# Fitting a nanobody to a DsbA family protein

A helical tryptophan offers its broad ring to the nanobody's CDR3 loop at this site on a DsbA family protein from Streptomycetaceae. All structures and binding effects here are computed rather than measured, and may be mistaken.

Target: MTDASLPRLEFWCDLQCPDCRTALDDVRALRSGYGDEFRIELRHFPLEKNKHAYAAAQAAEEAFAQGNGWAYVEALLERTEELGRDGEKTLLAVAADLGLDADEVDTALIDGRHTLLVDADQAEGRAIGVTGTPTYVIAGQRLDGGKSQEGLRARIVELIEKNRS

Starting nanobody: QVQLQESGGGSVQAGGSLRLSCVASGSTSGIDSMDWYRQAPGKQRELVAGINNAGVTKYGDFVKGRFTISRDNAKNTVYLQMDSLKPEDTAVYYCAASVLVGRRGIQMYWGHGTQVTVSS

Structure prediction before any mutation:
Amino acid sequence: MTDASLPRLEFWCDLQCPDCRTALDDVRALRSGYGDEFRIELRHFPLEKNKHAYAAAQAAEEAFAQGNGWAYVEALLERTEELGRDGEKTLLAVAADLGLDADEVDTALIDGRHTLLVDADQAEGRAIGVTGTPTYVIAGQRLDGGKSQEGLRARIVELIEKNRS
Amino acid sequence: QVQLQESGGGSVQAGGSLRLSCVASGSTSGIDSMDWYRQAPGKQRELVAGINNAGVTKYGDFVKGRFTISRDNAKNTVYLQMDSLKPEDTAVYYCAASVLVGRRGIQMYWGHGTQVTVSS
């Protein structure tokens, strides 16, 4: 049941970040265990040090526009080392592997059609105190999901249950 | 919202085959992908197979070519053909749909599950 009253877990993510790849395991566990009790939203926070992260965020937005954005995000996060090495080629290869219109992804990167959305996310992240990725936000609470995962899933589950009315 | 109904589970001897079906109903236009998961007693749910809107498939490593996911868009139905079944495939098999919510949100919907039991 899609219900606007379900708690929303924001996943603040840099798509080139290896820690966000590691965080995908937690995201998958939360979805498989509690997926009907919350909804999850991708929020873009490309870090300056990750040279291809900004383009990756734009490619993901195009994949969302084509109706397959979560599959794209997951597939791209599985290939962060390749993305760091090969840049745009990886973005297009992932799109093609998923049956997306990769030519339209390339066009979207060239014309910048998604830059305002990515910039708005990044600015909003900074305004709420996001300084690194991955970061989770739920029920107004910001949880840093960096290298320490101890207790993080339990904390998120507690917040889901407390805010489910 | 999306409702999912699995069928086709049952008992089979090792080496046998089963075909699972999952029918999606409700607001199905927002479905990003449909997947099969399984859960054996004392274990976490694990991905078995998935299929996206373009028909591109993925499989868990343990499948090793034994299972095939497919779909019939006209019937809003996804199938899991399971061949060369082993006792370790014994589990409850769940259909799941990942549905886009808003611009970048996603919510999962789950079926009730169907039991698969493989006897040695």

Numbering is sequential along each chain, with no antibody scheme. The tryptophan is target W70, and binder I106 rests against it. Binder R104 and I106 form backbone hydrogen bonds with target strand residues L42 and I40. Each candidate is compared with the reference, the best design so far.

## CDR1 and the surrounding loops

What is your verdict on binder D32→Y in CDR1: tighter, looser or the same binding?

Looser, by prediction. D32 only grazes target G67 through A71. Tyrosine lies against target W70 and A71 and hydrogen-bonds to E74, but binder N52 and A54 lose their contacts. The ring may gain its place at CDR2's expense.

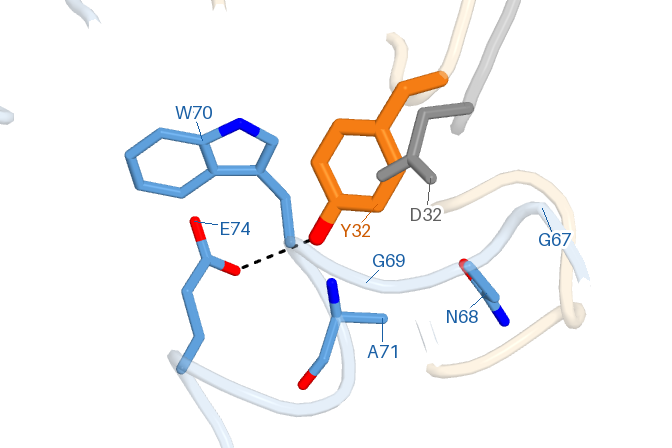
Binder D32→Y near target W70, A71 and E74, with the old side chain gray, the new one orange and target residues blue. In every panel, a dashed line is a polar contact in that particular model; the discussion ignores those that don't recur across predictions.

Is binding preserved with binder V101→Q in CDR3?

No, predicted binding is reduced. Valine sits against T2 near the target's N-terminus, whereas glutamine merely brushes target D3. A compact nonpolar group probably fits here better than a flexible amide.

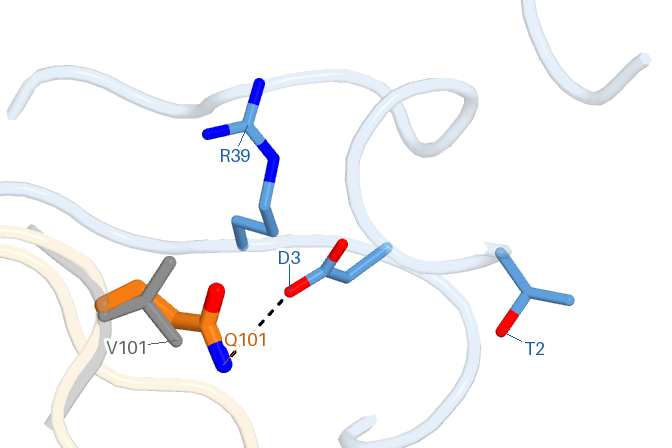
Binder V101→Q beside target T2, D3 and R39.

Relative to the reference, would binder A54→L in CDR2 be expected to raise or lower binding?

Neither; predicted binding is about the same, and alanine stays. Leucine exchanges contact with target G99 for target N68 and L100, while binder N52 loses its contacts. The gains and losses may cancel.

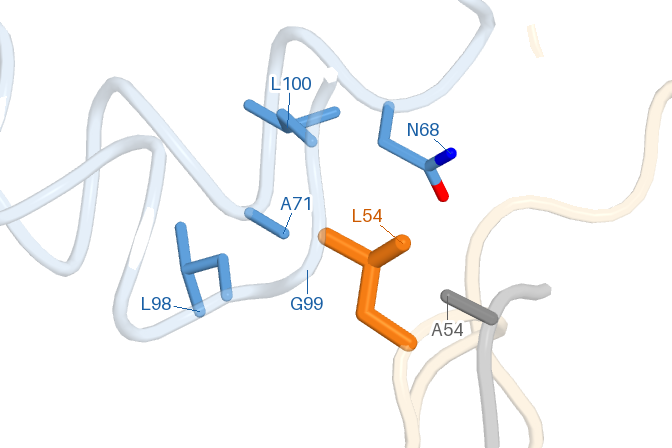
Binder A54→L among target N68, G99 and L100.

If you try binder D32→F in CDR1, what outcome do you anticipate?

A large predicted decline. Aspartate skims the target around W70, but the phenylalanine candidate cannot be placed reliably, so there are no new contacts to explain the drop.

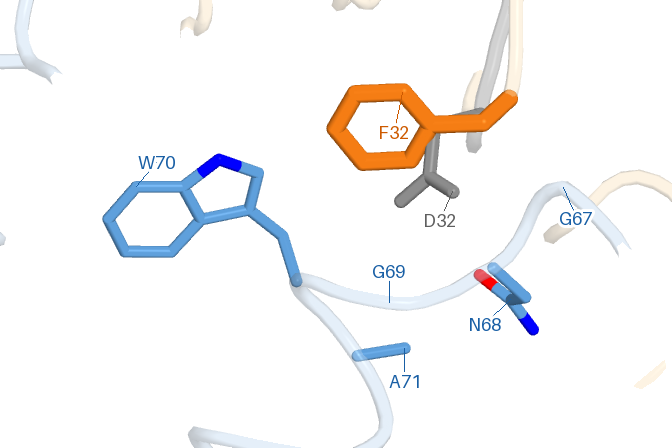
Binder D32→F beside target G67 through A71.

## CDR3 along the target's strands

How does binder G105→E in CDR3 stack up against the reference?

Ahead of it in predicted binding, so it becomes the reference. Glycine hardly engages the target. Glutamate reaches target R8, R39 and E41 and forms a salt bridge with R39. The added packing and charge pairing apparently outweigh the nearby negative charge of E41.

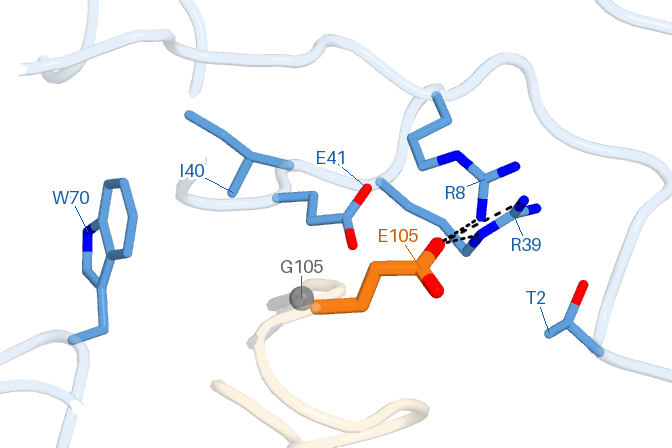
Binder G105→E with target R8, R39 and E41.

## The CDR2 flank

Does binder K58→R in CDR2 make binding tighter, looser or the same?

Looser, as modelled. Lysine scarcely reaches target E74. Arginine forms a salt bridge with it but also approaches positively charged target R28, while binder D32 and N52 lose their contacts. Those costs may exceed the value of the bridge.

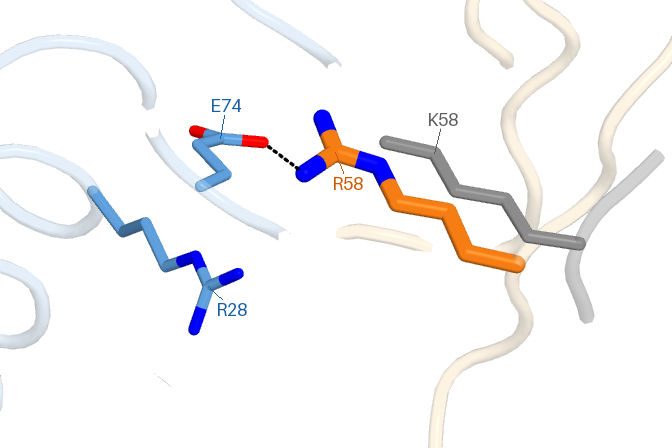
Binder K58→R with target R28 and E74.

Does binding hold up under the binder mutation N52→G, also in CDR2?

No, it is predicted to weaken. Asparagine rests on target N68 and hydrogen-bonds to the backbone of target L98. Glycine makes no lasting contact, and binder D32 also leaves N68. Besides removing a side chain, glycine may make the loop less orderly.

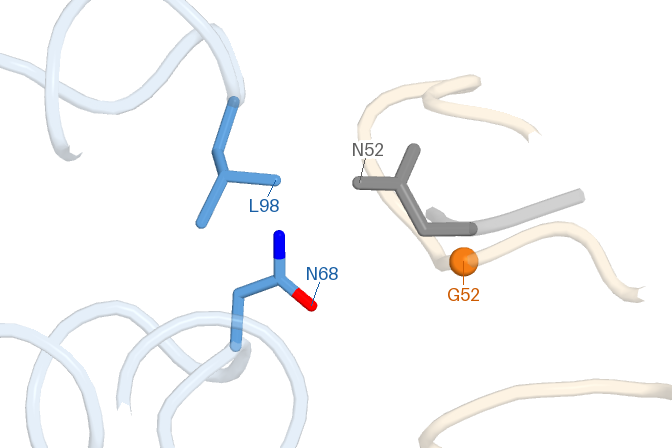
Binder N52→G near target N68 and L98.

## CDR3 and neighbouring CDR1

Would you expect binder Y109→V in CDR3 to raise or lower binding relative to the reference?

Neither; computed binding hardly moves, and tyrosine stays. Tyrosine grazes target D3, while valine meets target M1. Other CDR3 residues gain contacts with target M1, T2 and R39. Chain ends are often mobile, which may explain why contacts gained mostly there add little.

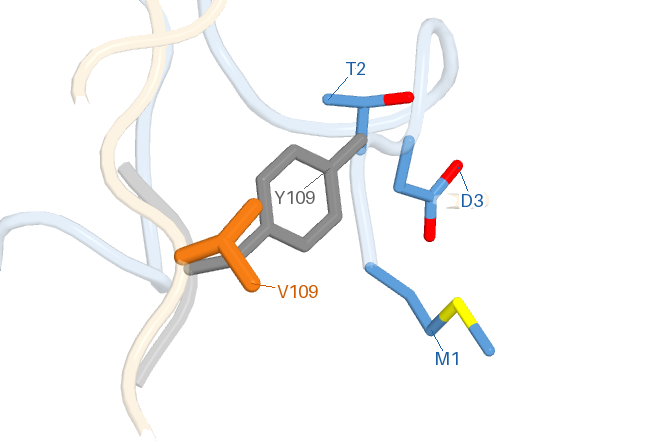
Binder Y109→V beside target M1, T2 and D3.

What would you anticipate from binder E105→R in CDR3?

A steep decline in predicted binding. The candidate has no dependable placement on the target. A plausible cause is charge reversal: it removes glutamate's salt bridge and would put a positive group beside target R8 and R39.

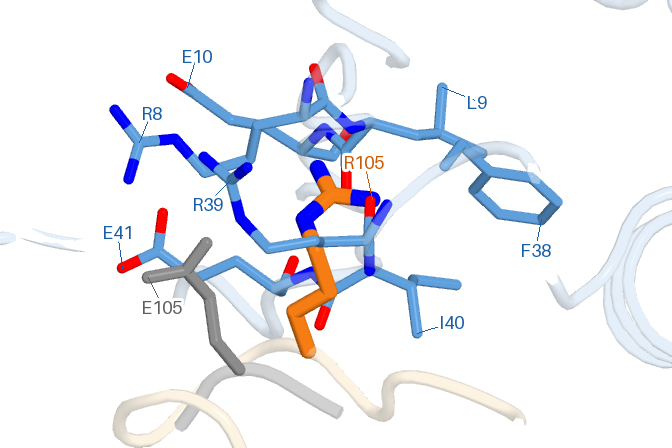
Binder E105→R laid onto the earlier design's pose, near target R8, R39 and E41.

Where does binder D32→L in CDR1 stand against the reference?

Far behind it in the prediction. In this reference, aspartate touches target N68; with leucine, the arrangement of the complex is uncertain. Alongside the aromatic candidates, this suggests that the position prefers something small and polar to hydrophobic bulk.

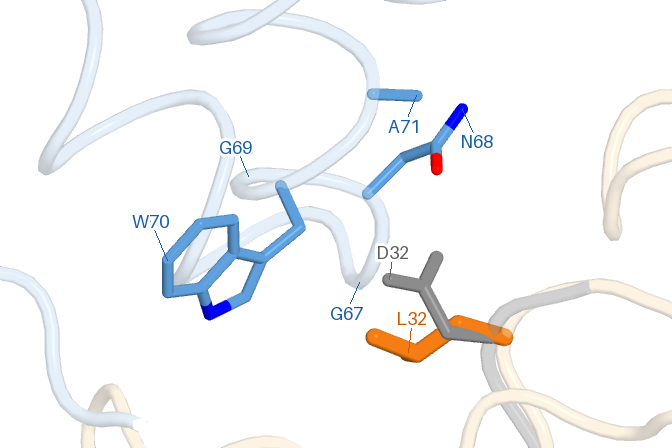
Binder D32→L near target N68, W70 and A71.

Tighter, looser or the same: what is your call on binder R104→W in CDR3?

Much looser, by prediction. Arginine forms salt bridges with target E61 and D121 and lies against F64 and L117. The tryptophan candidate yields no trustworthy pose. Its rigid, neutral ring cannot replace either bridge, which probably matters more than escaping the like charge of target R43.

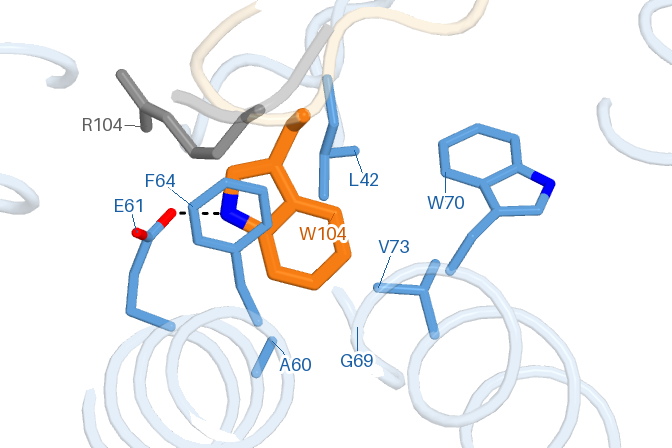
Binder R104→W among target L42, E61, F64 and W70.

Is binding preserved with binder D32→Y now that the reference carries E105?

No, predicted binding falls again. The CDR1 residue trades target N68 for W70, and binder N52 loses its hold on target N68 and L98. The glutamate in CDR3 does not appear to make tyrosine suitable here.

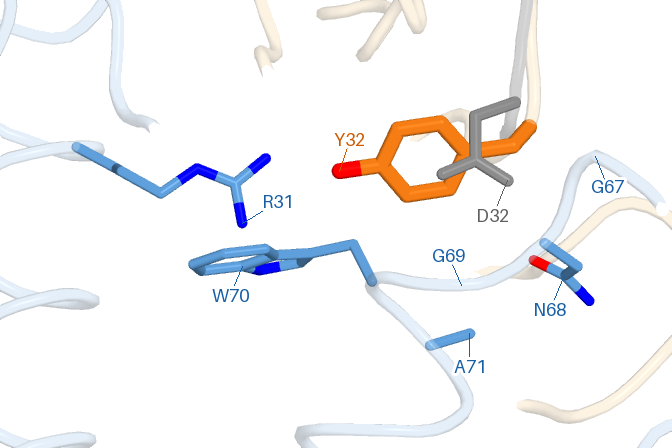
Binder D32→Y with target R31, N68 and W70.

Compared with the reference, should binder S98→R at the start of CDR3 raise or lower binding?

Lower it sharply, the prediction says. Serine hydrogen-bonds to R31 on a target helix. Arginine reaches target E74 for a salt bridge, but replaces that hydrogen bond with a close approach of two positive charges. Binder D32 and N52 also lose contacts, so repulsion and displacement may both contribute.

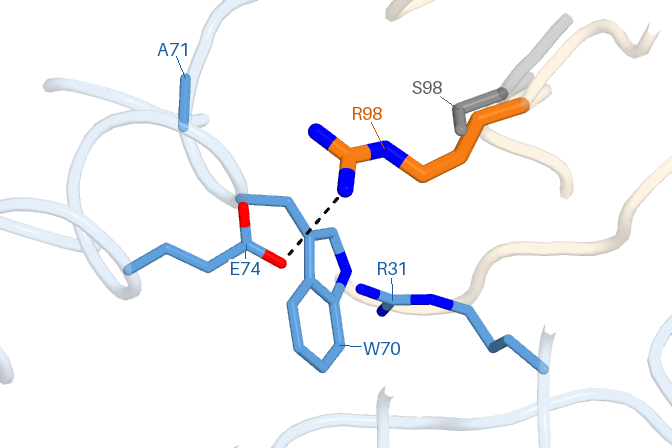
Binder S98→R near target R31, W70 and E74.

If you try binder S98→Y instead, what do you expect?

A decline in modelled binding. Tyrosine leans on target R31 without keeping the hydrogen bond, and binder R103 loses a salt bridge to target E61. Both mutations suggest that a short hydroxyl side chain has the reach this spot needs.

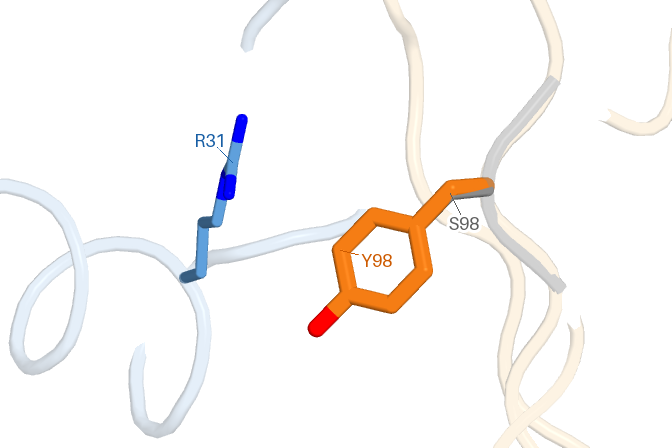
Binder S98→Y beside target R31.

## Around the target's tryptophan

How does binder I106→L in CDR3 measure up against the reference?

Ahead in predicted binding, and it is carried forward. Both isomers touch target W70 and keep the backbone hydrogen bond with target I40, so their own contacts do not explain the gain. Elsewhere, binder R104 adds packing against target L42 and a backbone hydrogen bond to W70, and binder framework residue R45 bonds to the backbone of target S32. Leucine's different branching may let the nanobody settle more favorably, even though binder D32 and N52 lose their contacts.

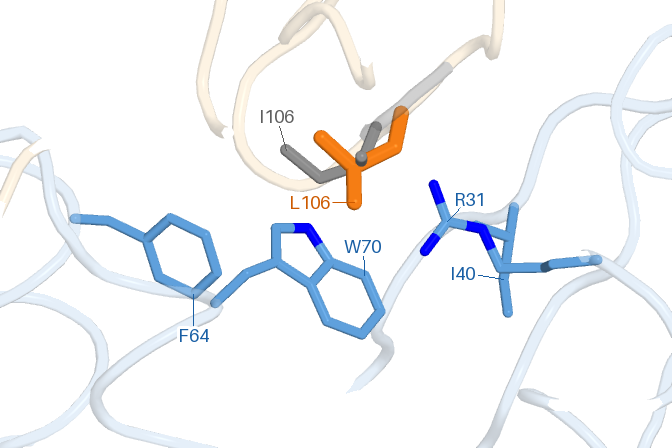
Binder I106→L among target I40, F64 and W70.

With E105 and L106 in the binder, what is the verdict on D32→Y: tighter, looser or the same?

Looser, as computed. Aspartate only skims target G67 and W70. Tyrosine contacts W70 and A71 and hydrogen-bonds to the latter's backbone, but binder R45 loses its bond to target S32, and binder R104 its packing against target L42. Binder N52 is already disengaged, so disturbing it cannot be the whole explanation for tyrosine's cost.

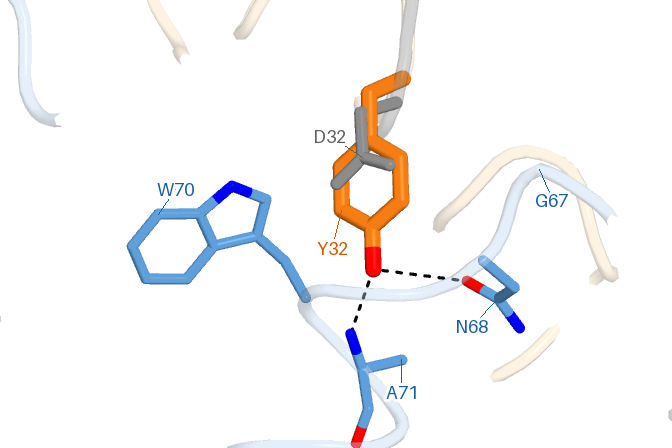
Binder D32→Y near target G67, W70 and A71.

## The whole interface

The best design combines G105→E and I106→L. It is predicted to bind far better than the starting nanobody, and its interface is modelled with confidence.

Final nanobody: QVQLQESGGGSVQAGGSLRLSCVASGSTSGIDSMDWYRQAPGKQRELVAGINNAGVTKYGDFVKGRFTISRDNAKNTVYLQMDSLKPEDTAVYYCAASVLVGRRELQMYWGHGTQVTVSS

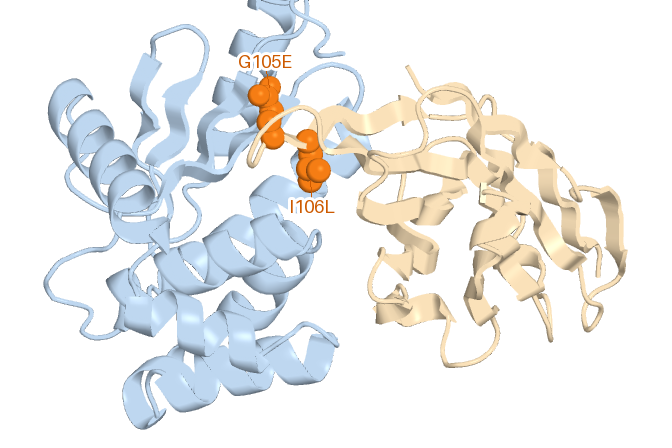
The final complex, with the target pale blue, the binder pale orange and the side chains from G105→E and I106→L as orange spheres.

The predictions favor an interface carried by CDR3, with the backbones of binder positions 104 and 106 paired to the target strand at L42 and I40. They favor arginine at 104 for target E61 and D121, glutamate at 105 for target R39, and leucine at 106 against target W70. In support, they prefer a small serine at binder 98 facing target R31 and a compact valine at binder 101 by target T2. Binder positions 54 and 109 appear more tolerant.

On the binder, the predictions argue against aromatic or hydrophobic bulk at 32, large side chains at 98, tryptophan at 104, positive charge at 105, glycine at 52 and arginine at 58. They also suggest judging any new contact by what it displaces elsewhere in the interface.